Student: The target is a MaoC-like domain-containing protein: MLGLYLQAAMKKAKPFSLADAQSLQRAPVLWENLLPNNKRYQKYCELVGWTQSDTLHPLYWQARSLPLQLKLITGAHSPFAMLGLIHLSNRVTDYTECRPDIPCELIVRFGQIFQHRRGYAFEVVVTASQRGIPVYSAVGTYLARMPHSATGLADWLDDETAIPEEGSELTPLSASGALIRRYARISGDYNPIHLSQLTAKLFGFKRAIAHGMWTAACVISDLQQSQRLAGQKIDVLFKRPLFLPGKANAVVEQTAGNEYTFAVMADGRANEKSVYLIGRLTD

The starting minibinder is: GDDERLLRILRRVLRDIQRLGGAPHGEVDERAAPAERSLREARRLVRRMGDPELDILLAMLHAEYRGVKEYVARSRVRAAEEAARQ

Predicted structure:
């Protein structure tokens, strides 16, 4: 895990060009076969509060695929710098439960690339399947902060998903530096913004911050504490950093039918300045 | 103190690697030398401080340096090969 992160390369190349975008599109798909349930998974469950040991957490494949995603991003076809990447959003489809005793095939590839006001946003697409049957897919969007240049790429449009106005509070979240460093070890996400105050300052943060996907996974664990949903879509937008050590409240509102909107915030009353992430859960 | 000095050195490492990533033809080795020097300076201070998170960061910066150097070198070779095929 750490060794794969140590192979990551930071590429603050010359102004991003159409040739860079074309090179990215030629990047080979990467794949790996992985057993779903092992000691690494058990530690993930402890860190995110998933108590259903006989079912796979619906967001687990995002964490498990990160080493393969990093290998893709650091590959010869990618112009993007790895250190200090910002996770903007993650859109997950959880098709069906996977068998824990059968390897899943993970596949990662680049998706669309956008211009962003702070640089470039790019998609990484992850799929997992067992014996050819999809169990998981996701589109993660990351911001590479770098100087702008004209490239003709589509603009990244900020999502304006509404913050829940009326909803129930879930179990409060508590994030310590030690807990988040353990999550980094299990997930393989050693982005320096998560590790310590000093390493975070190097990338412009006053203190270390929690992983957004850890926060999202905790909300999903609490929402499904009695029963994992069969088939679901989970969309998450990352807003403000949750600085460590820190506490936060999760609020969930059931919208039309079997749909939920949720938010993680500093206080029980939502406003943009207090919101760390916003998400939707649909079946 | 050591924290402030280290931040200054690490920012220089990142700048030197970034400048290497933007190297024009024929300047790759020239821009690699400052990055190597700043990495050695960072290593000496990090070793003295004994902080595991800083050890991880330093290792990542070394890997970043190697990857950027390789990427810049490969991009020039690929551009030349593509031009020859035209």

Tutor: All structures and outcomes here are computed rather than measured, so real binding may differ.

Student: How would Leu7Ile + Leu14Lys + Val68Ile change the binder's engagement with the target?

Tutor: It weakens predicted engagement, so the starting design stays. Binder Leu7 and Leu14 originally rest against target Leu202, and Val68 against target Lys11. The variant cannot be placed reliably. A charged lysine may suit that greasy leucine poorly, but this trial cannot separate the three substitutions.

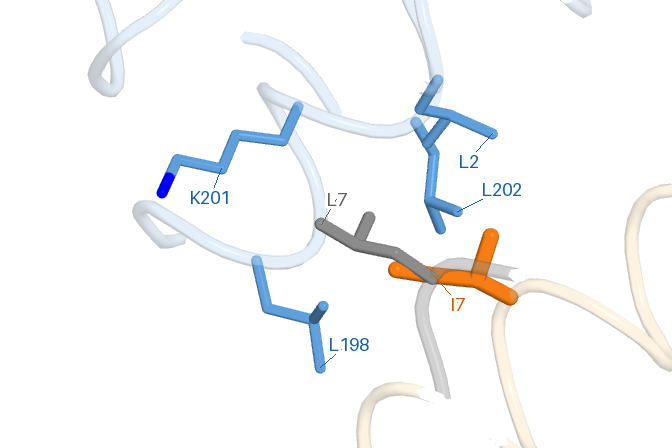
Leu7Ile, with the old side chain gray, the new one orange, and target residues, including Leu198, Lys201 and Leu202, blue. Here and below, any dashes link polar atoms that lie close in one sampled model; the text follows the consensus of the predictions, so the two can differ.

Student: Would the Glu70Arg variant bind better or worse than the best design so far?

Tutor: Neither; predicted binding is about the same, and it is not kept. Glutamate has no steady contact, while arginine hydrogen-bonds to the backbone of target Thr74, apparently to little benefit.

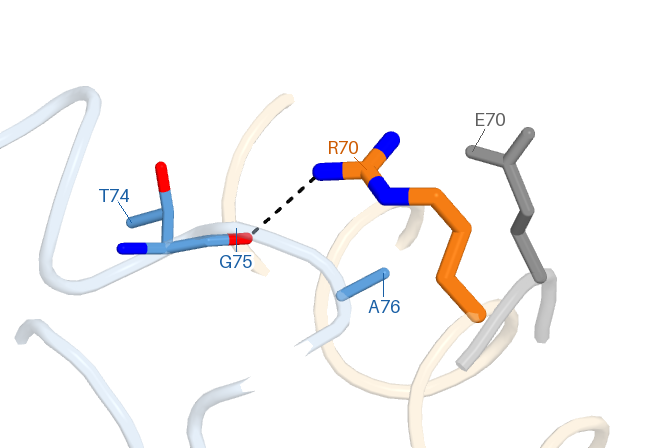
Glu70Arg beside target Thr74, Gly75 and Ala76.

Student: Does Leu10Phe + Glu53Arg + Leu54Ser tend to improve or spoil binding?

Tutor: It is predicted to spoil it badly and is dropped. Binder Leu10 and Leu54 normally touch target Leu202 and Leu198, respectively, and Glu53 forms a salt bridge with target Arg181. No dependable complex emerges. Charge repulsion and lost hydrophobic packing are both plausible causes.

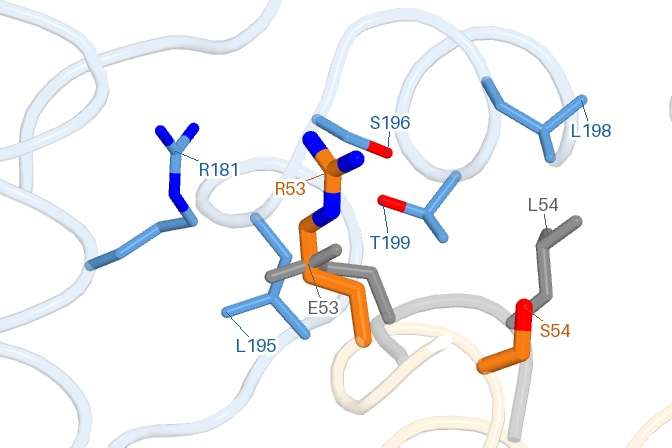
Glu53Arg + Leu54Ser near target Arg181, Leu195 and Leu198.

Student: What happens to binding when the binder carries Arg74Tyr?

Tutor: Predicted binding improves greatly, making this the best design so far. Arginine lies against target Ala76. Tyrosine keeps that contact and adds packing and a hydrogen bond with target His77, which probably suits its ring and hydroxyl. Elsewhere, binder Gln18 gains contacts with target Met10 and Ala13, and binder Leu61 with target Leu83.

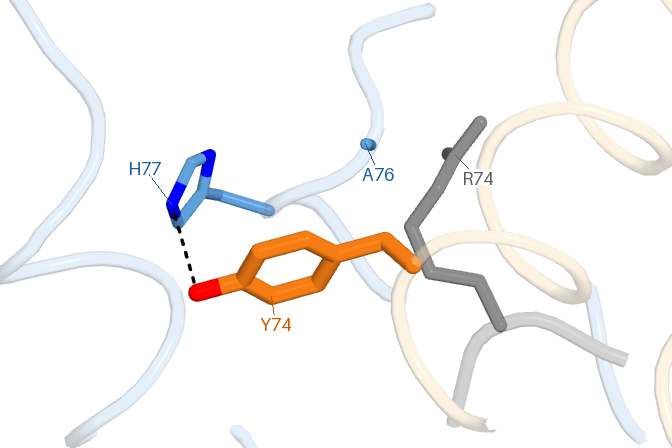
Arg74Tyr beside target Ala76 and His77.

Student: Does Ile17Met + Ala63Ile + Glu64Gln make this a weaker binder?

Tutor: Stronger, in fact, by prediction, and all three carry forward. Either residue at 17 only grazes target Lys11. The larger Ile63 settles against target Met82, which alanine hardly reaches. Gln64 hydrogen-bonds to the backbone of target Ala8 and Leu83, where glutamate uses Met82 and Leu83, perhaps because an amide can donate as well as accept. Other contacts shift too, and no single substitution can take the credit.

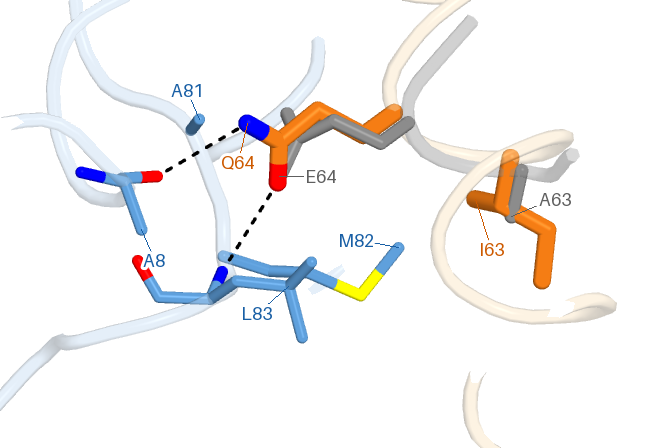
Ala63Ile + Glu64Gln among target Ala8, Ala81, Met82 and Leu83.

Student: How would His25Asp change engagement with the target?

Tutor: It leaves modelled engagement about unchanged and is not adopted. Neither residue at this binder loop position touches the target steadily, though some packing shifts elsewhere.

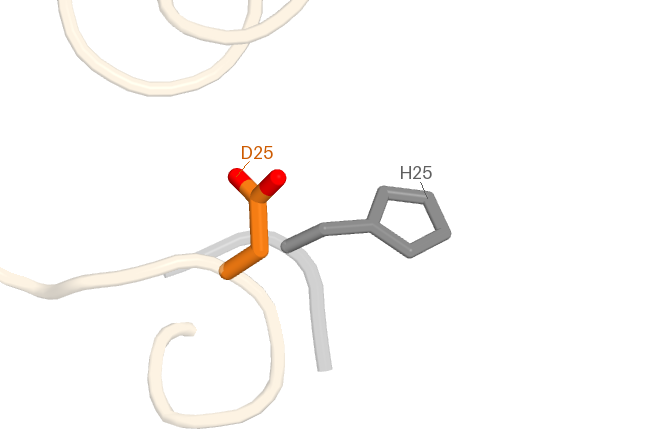
His25Asp, with no target residue close enough to draw.

Student: Would Leu10Phe alone bind better or worse than the best design so far?

Tutor: Worse, the prediction says, so leucine stays. In the binder's first helix, Leu10 touches target Leu4 and Leu202, while phenylalanine keeps only Leu202. The bulkier, rigid ring may fit this space poorly.

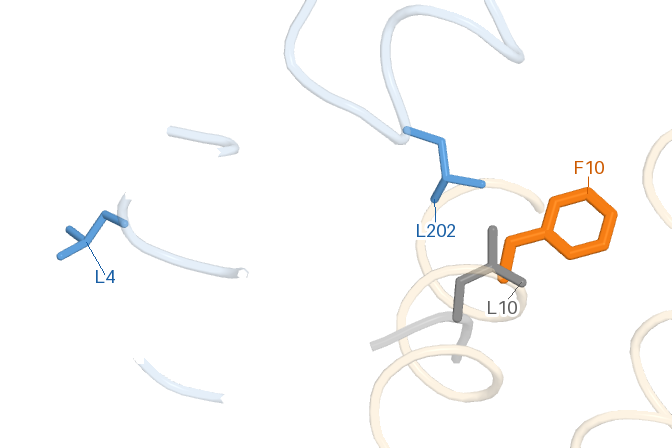
Leu10Phe near target Leu4 and Leu202.

Student: Does Leu10Gly tend to improve or spoil binding?

Tutor: It is expected to improve it and is kept. Glycine loses target Leu4 and scarcely reaches Leu202, but binder Leu6 and Leu7 gain packing against target Leu198, and Leu7 also against target Lys201. Less bulk may let the helix settle better, consistent with phenylalanine faring worse.

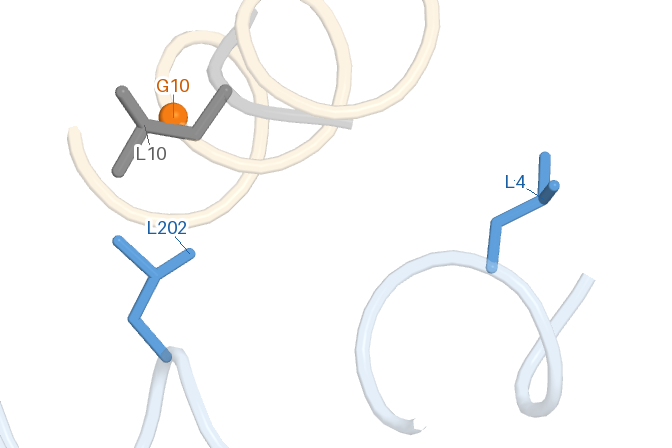
Leu10Gly near target Leu4 and Leu202.

Student: What happens to binding with Gly10Leu + Gln64Asn + Tyr74Arg?

Tutor: Predicted binding deteriorates sharply, so the set is discarded. The variant has no trustworthy placement. It undoes two individually favorable substitutions, including the tyrosine that bonds to target His77. Asparagine may also be too short for Gln64's bonds to the target backbone, though its share is unknown.

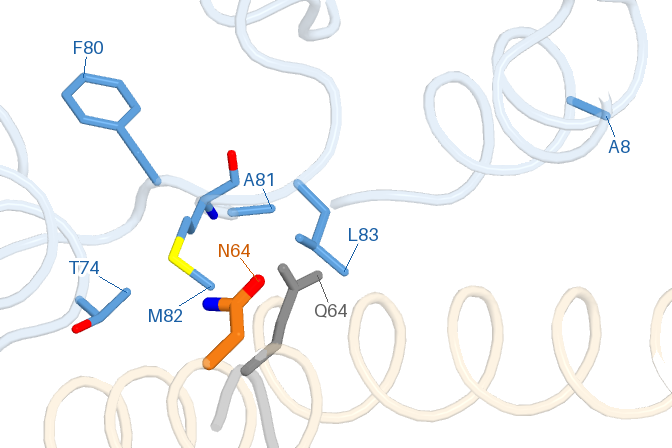
Gln64Asn with target residues including Ala8, Ala81 and Leu83.

Student: Does Arg15Trp + Leu57Ala + Tyr71Phe make this a weaker binder?

Tutor: Yes, far weaker in the prediction, and it is dropped. Beforehand, binder Arg15 touches target Leu4, Leu57 nestles among target Pro192, Thr199 and Leu202, and Tyr71 hydrogen-bonds to target Lys12 and Asp20. Alanine would leave a gap and phenylalanine lacks the hydroxyl, but with three substitutions and no reliable complex, the cause stays uncertain.

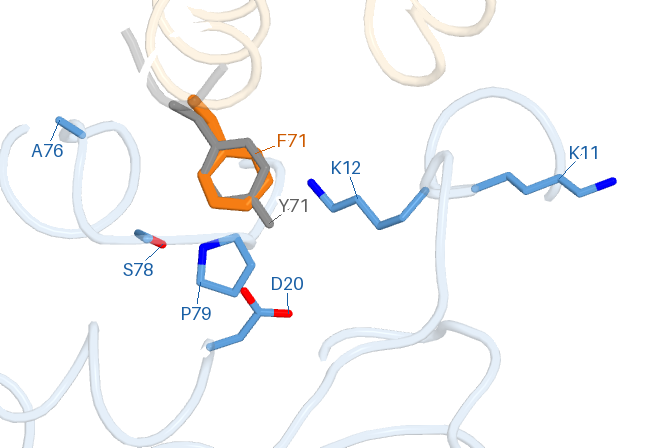
Tyr71Phe with target residues including Lys11, Lys12, Asp20 and Pro79.

Student: How would Arg11Ile change engagement with the target?

Tutor: It greatly weakens computed engagement, so arginine stays. Both side chains lie against target Tyr5, and binder Leu14 loses its contact with target Ala8. That small difference does not explain so large a drop.

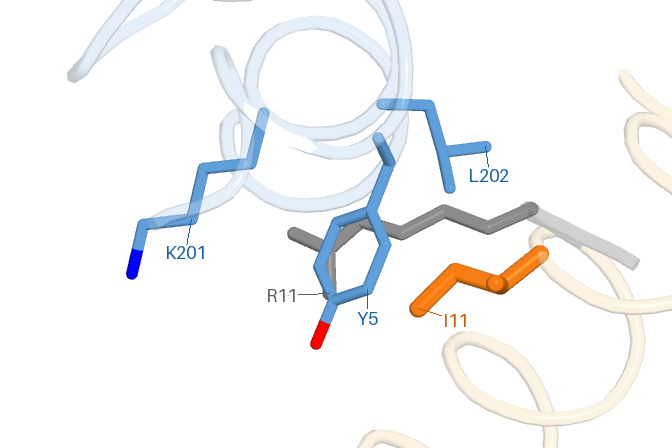
Arg11Ile near target Tyr5, Lys201 and Leu202.

Student: Would Glu70Gly bind better or worse than the best design so far?

Tutor: About the same, as modelled, so glutamate remains. Glu70 by now rests on target Ala76, which glycine only brushes, and some contacts vanish elsewhere. Together with the arginine trial, this suggests the side chain matters little.

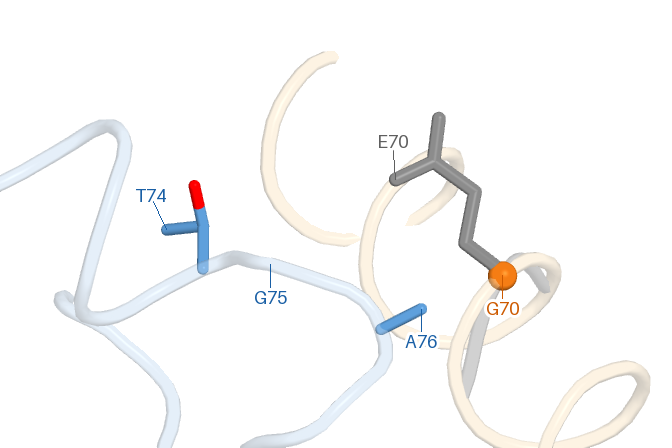
Glu70Gly beside target Thr74, Gly75 and Ala76.

Student: Does Leu54Phe tend to improve or spoil binding?

Tutor: It is predicted to spoil it severely and is not kept. Leu54, in the binder's third helix, meets target Leu198, whereas the variant finds no convincing position on the target. Both residues are hydrophobic, so size or shape probably matters.

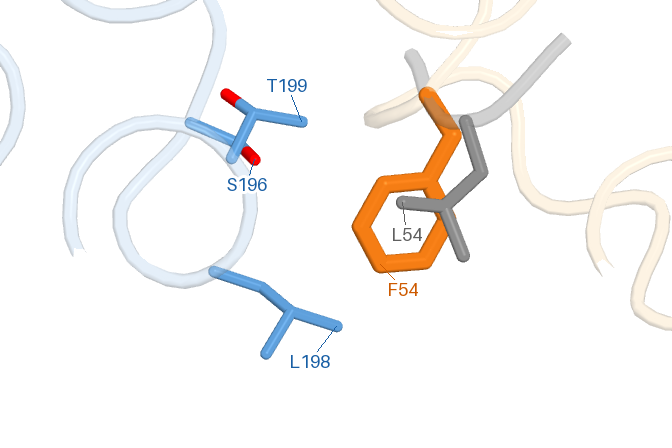
Leu54Phe laid onto the earlier design's pose, near target Ser196, Leu198 and Thr199.

Student: What happens to binding with Leu6Arg + Arg15His + Leu61Met?

Tutor: Expected binding deteriorates greatly, and none is retained. Binder Leu6, Arg15 and Leu61 touch target Leu198, Leu4 and Leu83, respectively, while the variant's placement is too uncertain to assign contacts. A charge beside target Leu198 may be costly, but any of the three could contribute.

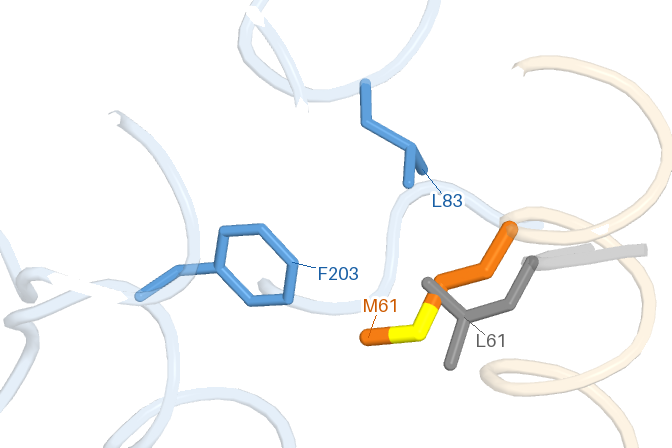
Leu61Met near target Leu83 and Phe203.

Student: Which design comes out best overall?

Tutor: The one carrying Leu10Gly + Ile17Met + Ala63Ile + Glu64Gln + Arg74Tyr, with a confidently modelled interface and far better predicted binding than the start: GDDERLLRIGRRVLRDMQRLGGAPHGEVDERAAPAERSLREARRLVRRMGDPELDILLAMLHIQYRGVKEYVAYSRVRAAEEAARQ

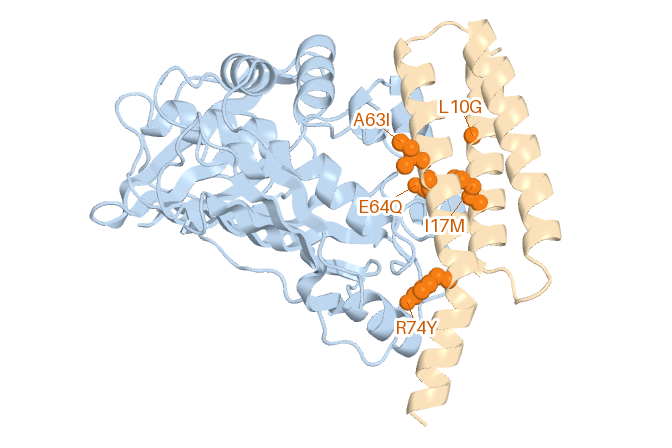
The final complex, with the target pale blue, the binder pale orange and side chains that differ from the start as orange spheres.

Student: What does this target want from a binder?

Tutor: The predictions favor leucines at binder positions 6, 7, 14, 54 and 57 against the hydrophobic patch around target Leu198 and Leu202, with tiny glycine at binder position 10. They also favor Tyr74 for target His77, and Arg11 over isoleucine beside target Tyr5.

The case for Glu53 facing target Arg181, Gln64 bonding to the target backbone and Tyr71 reaching target Lys12 and Asp20 rests on contacts and combined substitutions, as it does for most of those leucines. Binder positions 25 and 70 seem tolerant. The predictions argue against phenylalanine at 10 or 54 and, less certainly, against replacing the interface leucines with charged or polar residues.